The starting design was a 113-residue nanobody (VHH) against a HicB-like antitoxin domain-containing protein from the Patescibacteria group. All structures and binding outcomes here were computed, and none was tested experimentally. Residues are numbered sequentially along each chain, not by an antibody scheme.

Target sequence: MNKKKILNYLIIIEPDERTGTDEPCFSVYCPILGLADSGDTIEEAMANMTELIKFHLESLSKEGEPIPIEKPEKGIIGTLQVPLPKLAKLIPA

Starting nanobody: QVQLQESGGGLVQAGGSLRLSCAASGNTSSVRILGWYRQAPGKEREFVAAIAHNGMTLYADSVKGRFTISRDNAKNTVYLQMNSLKPEDTAVYYCASWNRDYWGQGTQVTVSS

In silico complex, binder last:
């Protein structure tokens, strides 16, 4: 019986532009694995990153390297308000 | 959608070298990981090597140290440098996507003793 453990990885997707052409795309990054990829849509970026993660984990397993996993307990997501410095120049990120 | 075209196969003596190429065309942005499989007569198709667009590689144990996979993203081309060839490397070599959705036609590699 193949009772598989499912791993969950946090990814960050942002609107972006392709290198060299400035065509719009979406970047996707998996911090714990240090992997980056992209796609023309969010769905494509997610699919590409999923395949890249699977390939990376296969490579780690074949080399006998430990597989990093997310530590979801005791995490906090929040925001902080900070004062704007005098004479600041703002740029949307 | 994606077409994969192999080249570089042929006849070589044991101990020799060959370099296979796989050119991808069509919607190449949908094929991020490419690799090679091989099938000898009467045997199952087996994985040889694969490379992701970010340069990560994976090799079968039987070829590690003798074969080197590389890619040129600008040319959408993946290469398999095969050194120290043995008669047991004789097979049809197929370029394929990692998810196995796309396959090339295959190129014959024959290693004589």
């Amino acid at each position: 019986m193949n009772k598989k453990k499912i791993l969950n990885y946090l990814i960050i997707i942002e609107p972006d532009e392709r290198t060299g052409t400035d065509e719009p795309c979406f970047s996707v990054y998996c911090p714990i694995l240090g992997l980056a990829d992209s796609g023309d849509t969010i769905e494509e970026a997610m699919a590409n990153m999923t395949e890249l993660i699977k390939f990376h984990l296969e490579s780690l397993s074949k080399e006998g390297e430990p597989i990093p996993i997310e530590k979801p307990e005791k995490g906090i997501i929040g925001t902080l308000q900070v004062p704007l410095p005098k004479l600041a120049k703002l740029i949307p990120a | 959608q994606v077409q994969l075209q192999e080249s570089g196969g042929g006849l070589v003596q044991a101990g020799g070298s060959l370099r296979l190429s796989c050119a991808a065309s069509g919607n190449t942005s949908s094929v991020r990981i490419l690799g090679w499989y091989r099938q000898a007569p009467g045997k199952e198709r087996e994985f040889v090597a694969a490379i992701a667009h970010n340069g990560m590689t994976l090799y079968a144990d039987s070829v590690k140290g003798r074969f080197t996979i590389s890619r040129d993203n600008a040319k959408n081309t993946v290469y398999l440098q095969m050194n120290s060839l043995k008669p047991e490397d004789t097979a049809v070599y197929y370029c394929a996507s990692w998810n196995r959705d796309y396959w090339g036609q295959g190129t014959q590699v024959t290693v004589s003793s």

The nanobody sat against a target helix and a neighbouring strand. Its Ile33 (CDR1), Ala50, Ala52, Met56 and Leu58 (CDR2) and Trp98 (CDR3) gathered around the target's helical Phe55. On the strand, target Asp37 took a salt bridge from binder Arg32 and a hydrogen bond from binder His53. Framework residues Asp61 and Lys64 paired with target Lys62 and Glu63. Each mutant was made from, and compared with, the best design so far, called the parent.

## Trp98Tyr

For this binder, Trp98Tyr in CDR3 was predicted to be binding-neutral. The tryptophan had rested against target Glu51, Phe55 and Glu58. Tyrosine kept the Phe55 contact and hydrogen-bonded to Glu58, while binder Ser29 gained hydrogen bonds to target Asp40, Glu44 and Asn48. The new polar contacts may have offset the smaller ring. The parent was kept.

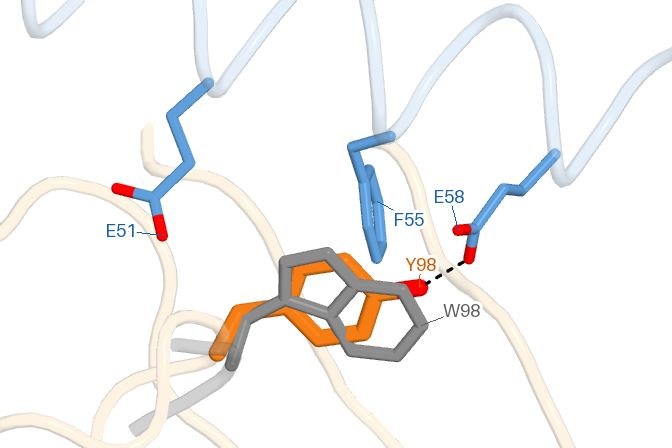
Trp98Tyr with target Glu51, Phe55 and Glu58, showing the old side chain in gray, the new one in orange and target residues in blue. Each close-up shows one of several predicted models, with close polar atoms joined by dashes; the text counts only contacts that most of the models share.

## Ala50Ile

Carrying Ala50Ile in CDR2, the binder was severely impaired in predicted binding and could not be placed reliably on the target. The alanine had touched target Phe55, so a larger, branched side chain may have crowded that ring in this parent. The mutant was dropped.

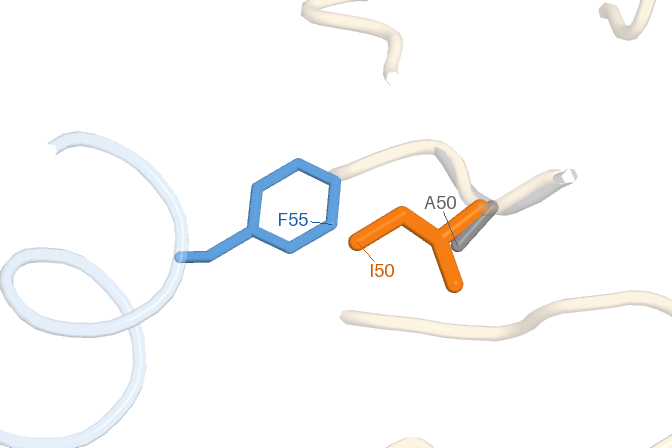
Ala50Ile laid onto the parent's pose, with target Phe55.

## Leu58Asp

Leu58Asp in CDR2 gave a binder expected to hold the target about as tightly as the parent. Leucine had lain against target Phe55, Glu58 and Lys62. Aspartate still touched Phe55 and formed a salt bridge with Lys62, but binder Asp61 lost its own bridge to that lysine, so one ion pair essentially replaced another. Binder Ser29 again gained its hydrogen bonds. The parent stayed.

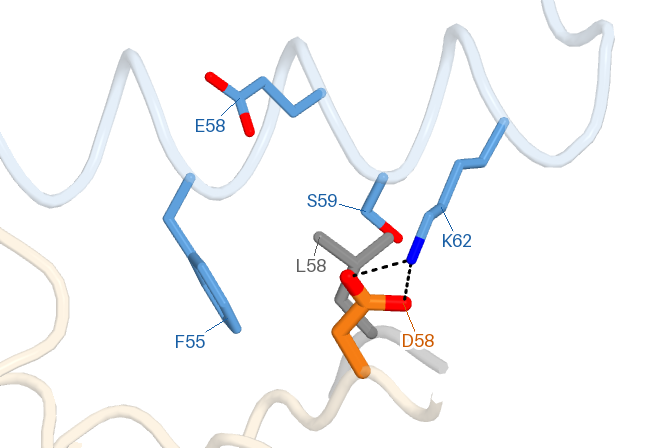
Leu58Asp with target Phe55, Glu58, Ser59 and Lys62.

## Ser29Arg

Ser29Arg in CDR1 made no real difference to predicted binding. The parent's serine only grazed target Glu44 and Asn48. Arginine reached a salt bridge with target Glu23 but also lay against target Arg18, where repulsion between like charges plausibly cancelled the gain. It was not adopted.

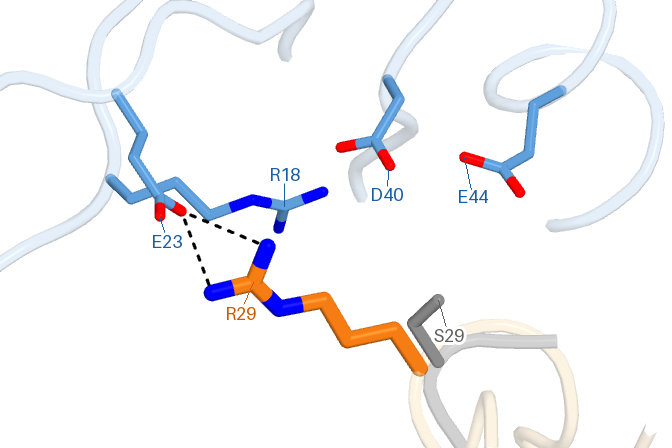
Ser29Arg with target Arg18, Glu23, Asp40 and Glu44.

## Asn99Tyr

With Asn99Tyr in CDR3, modelled binding was weaker than the parent's. The asparagine had made only glancing contact with target Glu51, and the mutant had no dependable pose. A bulky ring may fit poorly here, though the contacts did not reveal a cause. Asn99 was retained.

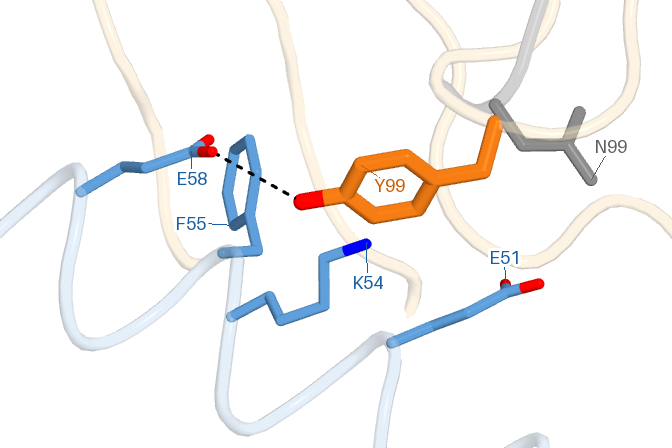
Asn99Tyr with target Glu51, Lys54, Phe55 and Glu58.

## Met56Glu

Met56Glu in CDR2 produced a tighter predicted binder than the parent. Methionine had nestled among target Leu35, Leu52, Phe55 and His56. Glutamate gave up the leucines, stayed against both rings and hydrogen-bonded to His56, suggesting that a polar partner for the histidine was worth more than the lost hydrophobic contact. The binder's Ser29 hydrogen bonds also appeared, but they had accompanied neutral mutants too. This became the parent.

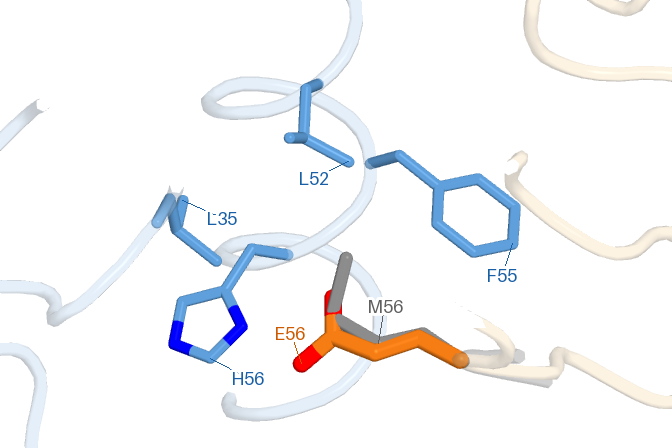
Met56Glu with target Leu35, Leu52, Phe55 and His56.

## Ala52Thr

For this binder, Ala52Thr in CDR2 was predicted to hinder binding greatly. Alanine had touched only target Phe55, whereas threonine touched Leu52 as well. Meanwhile binder Trp98, which in this parent lay against target Lys54 and Phe55, lost the lysine. Branching in a snug spot probably disturbed how the nanobody sat, despite the extra contact. The mutant was discarded.

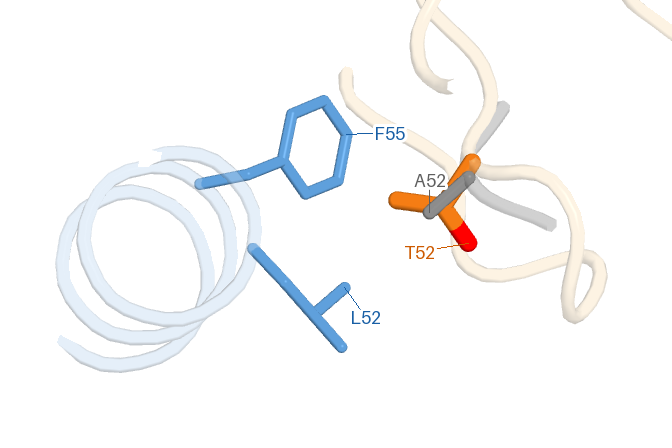
Ala52Thr with target Leu52 and Phe55.

## Ser29Lys/Ile33Arg/Asn54Phe/Tyr59Asn

Carrying Ser29Lys/Ile33Arg/Asn54Phe/Tyr59Asn, the binder was far weaker than the parent in the prediction, and no trustworthy pose emerged. In CDR1, Ser29 had hydrogen-bonded to target Asp40, Glu44 and Asn48, and Ile33 had covered target Glu51 and Phe55. In CDR2, Asn54 had only brushed target Leu35 and Leu52, and Tyr59 target Lys62. Putting a charge beside Phe55 was a plausible culprit, but no mutation was isolated. None was kept.

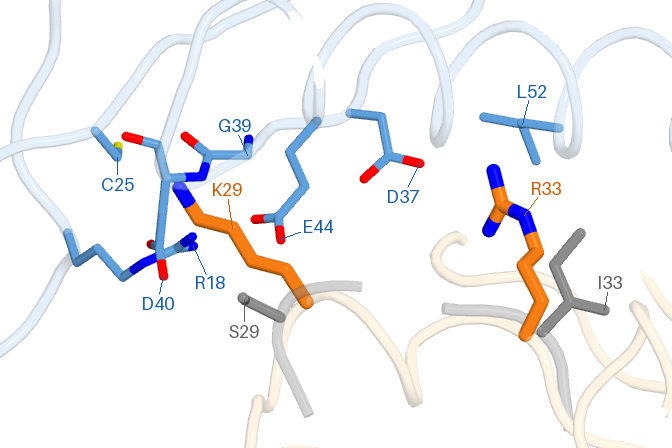
Ile33Arg and Ser29Lys laid onto the parent's pose, with target Arg18, Cys25, Asp37, Gly39, Asp40, Glu44 and Leu52.

## Ser30Leu/Ala50Ile/Ala52Arg/Glu56Asn

Ser30Leu/Ala50Ile/Ala52Arg/Glu56Asn made a much looser predicted binder, which could not be positioned with confidence. In the parent, Ser30 in CDR1 touched target Glu44, both alanines touched target Phe55, and Glu56 hydrogen-bonded to target His56. Enlarging both alanines may have overfilled the space around Phe55, though the other mutations could have contributed. The parent was unchanged.

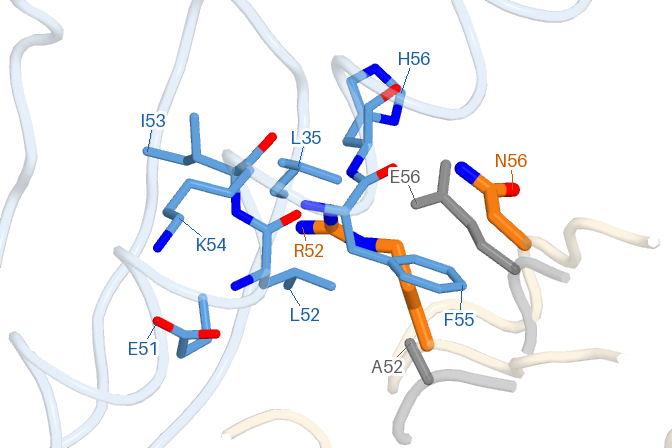
Glu56Asn and Ala52Arg laid onto the parent's pose, with target Leu35, Glu51, Leu52, Ile53, Lys54, Phe55 and His56.

## Trp98Thr

Trp98Thr was computed to hinder binding severely, leaving no credible pose. Tryptophan had spread across target Lys54 and Phe55, a surface that threonine is probably too short to cover. Since tyrosine had been tolerated earlier, the position appeared to need a large ring. The mutation was rejected.

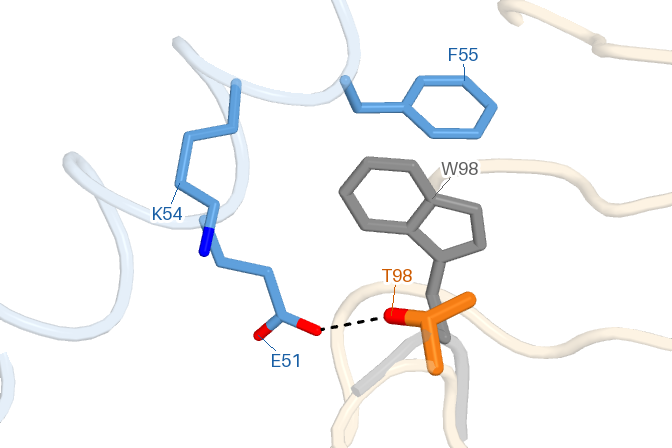
Trp98Thr with target Glu51, Lys54 and Phe55.

## Ala50Ile/His53Phe/Leu58Gln/Trp98Tyr

Carrying Ala50Ile/His53Phe/Leu58Gln/Trp98Tyr, the binder improved on the parent in predicted binding. Where leucine had simply rested against the target, Gln58 kept the Phe55 contact and hydrogen-bonded to the Phe55 backbone, Glu58 and Ser59. Tyr98 lay against target Glu51, Phe55 and Glu58 and hydrogen-bonded to the last. Ile50 touched Phe55 as alanine had, and binder Asp61 lost its bridge to target Lys62. Position 53 had no consistent target contact in either this parent or the mutant.

The added hydrogen bonds may explain the gain, but no single mutation could be credited. Ile50, so damaging alone in the starting design, was accommodated here, perhaps because its neighbours had changed. All four mutations passed into the new parent.

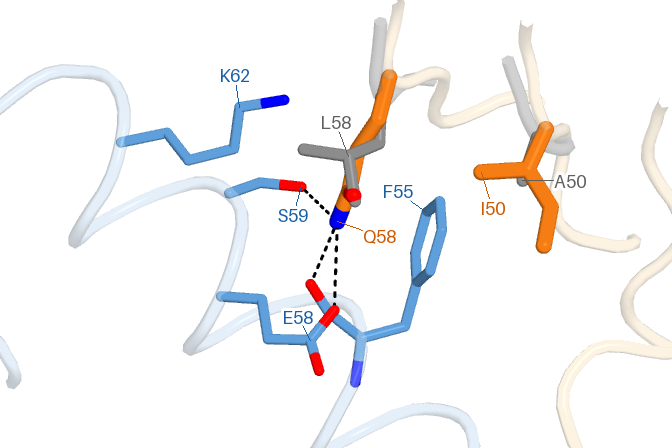
Leu58Gln and Ala50Ile with target Phe55, Glu58, Ser59 and Lys62.

## Arg32Glu/Gln58Lys/Tyr59Val/Tyr98Trp

Arg32Glu/Gln58Lys/Tyr59Val/Tyr98Trp gave a far looser binder in the model, with no reliable placement. Binder Arg32 had formed a salt bridge with target Asp37 and a hydrogen bond to Ser38, so reversing its charge would be expected to repel the aspartate. The mutant also replaced the hydrogen-bonding side chains of Gln58 and Tyr98, along with Tyr59, whose backbone had bonded to target Lys62. The effects could not be separated, and the set was dropped.

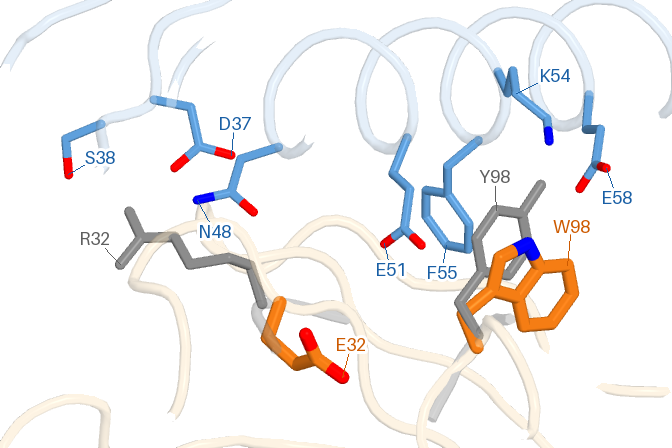
Tyr98Trp and Arg32Glu laid onto the parent's pose, with target Asp37, Ser38, Asn48, Glu51, Lys54, Phe55 and Glu58.

## Tyr98Asn

For this binder, Tyr98Asn was predicted to weaken binding greatly, and its pose was uncertain. Asparagine can hydrogen-bond, but it lacks the reach and flat face with which tyrosine had covered target Glu51, Phe55 and Glu58. As with threonine, the missing ring was the likely cause. Tyr98 stayed.

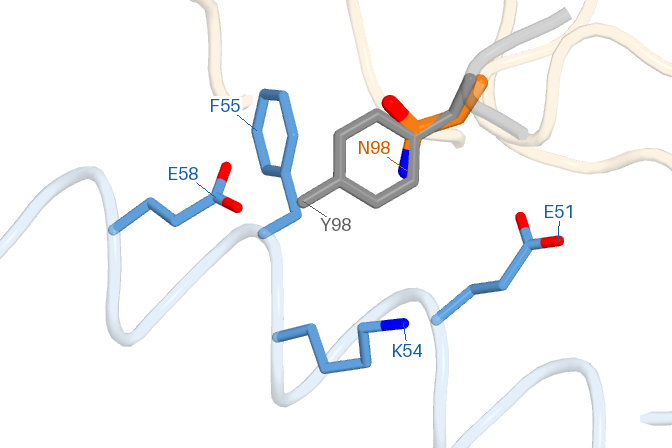
Tyr98Asn with target Glu51, Lys54, Phe55 and Glu58.

## Gln58Ser

With Gln58Ser, the binder was impaired in computed binding relative to the parent. Serine still touched target Phe55 but made none of glutamine's hydrogen bonds to the Phe55 backbone, Glu58 or Ser59, presumably because it was too short. Binder Glu56 also lost contact with Phe55. Gln58 was retained.

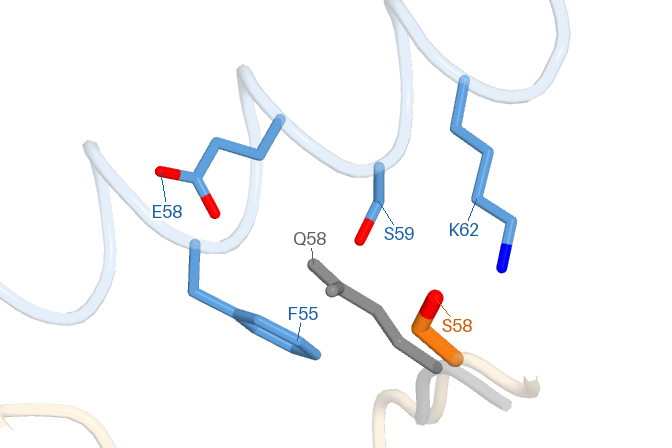
Gln58Ser with target Phe55, Glu58, Ser59 and Lys62.

## Ala52Ile

Ala52Ile yielded a much looser predicted binder that could not be placed convincingly. Alanine had sat directly against target Phe55. Both polar threonine and hydrophobic isoleucine fared badly here, pointing to size or branching rather than polarity. The parent was kept.

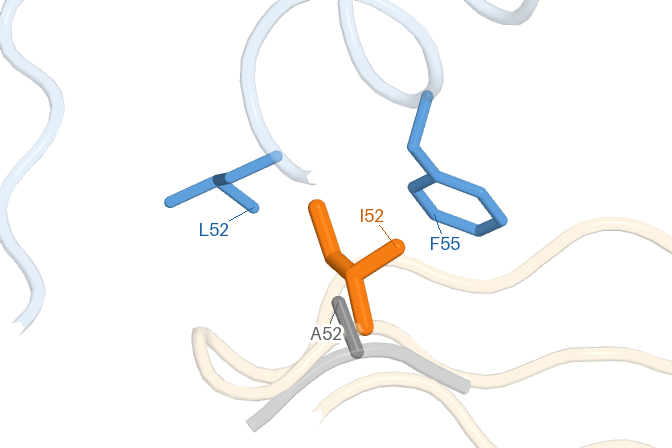
Ala52Ile laid onto the parent's pose, with target Leu52 and Phe55.

## Asn54Gln

For this binder, Asn54Gln in CDR2 was predicted to help binding. Asparagine had only skimmed target Leu35 and Leu52. Glutamine, one methylene longer, lay against Leu52 and hydrogen-bonded to target Asp37 and the Ala36 backbone, apparently because its amide could now reach the strand. Binder Arg32 settled against Asp37 but lost its bond to Ser38, and binder Glu56 gained one to target Ser59. The mutation was kept.

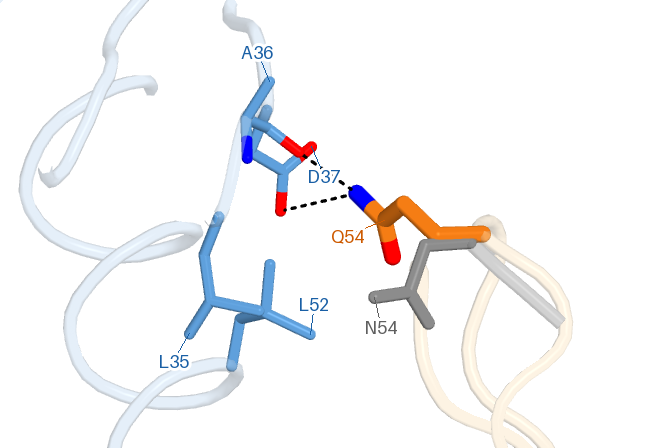
Asn54Gln with target Leu35, Ala36, Asp37 and Leu52.

## Final design

The best design overall carried Ala50Ile/His53Phe/Asn54Gln/Met56Glu/Leu58Gln/Trp98Tyr. It had a confidently modelled interface and was predicted to bind far better than the start.

Final nanobody: QVQLQESGGGLVQAGGSLRLSCAASGNTSSVRILGWYRQAPGKEREFVAIIAFQGETQYADSVKGRFTISRDNAKNTVYLQMNSLKPEDTAVYYCASYNRDYWGQGTQVTVSS

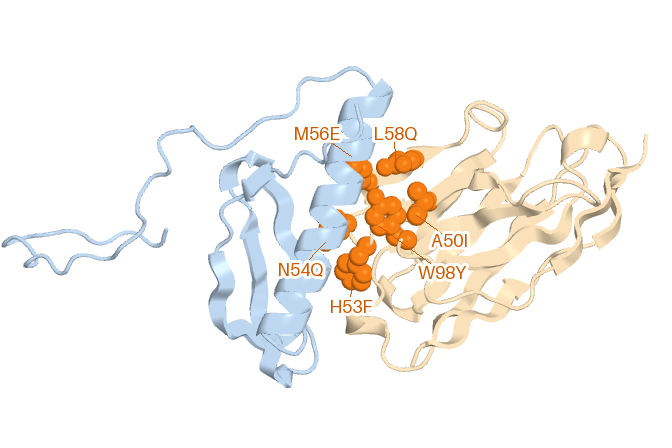
The final complex, with the target in pale blue, the binder in pale orange and side chains that differ from the start as orange spheres.

## What the target wants

The predictions favored a close fit around target Phe55, supplied by binder Ile33, Ile50, a small Ala52 and an aromatic ring at 98. Around that core they favored polar side chains long enough to reach their partners: binder Gln54 for the target's Ala36 backbone and Asp37, Glu56 for His56 and Ser59, and Gln58 for the Phe55 backbone and Ser59. The final interface also used binder Arg32 to pair with target Asp37, Ser29 to bond with Asp40, Glu44 and Asn48, and Asn99 to bond with Glu51.

The predictions disfavored enlarging binder Ala52, removing the ring at 98, shortening Gln58 to serine and placing tyrosine at 99. Isoleucine at 50 worked only alongside other changes, and new salt bridges brought no predicted gain when they displaced an existing pair or sat beside a like charge.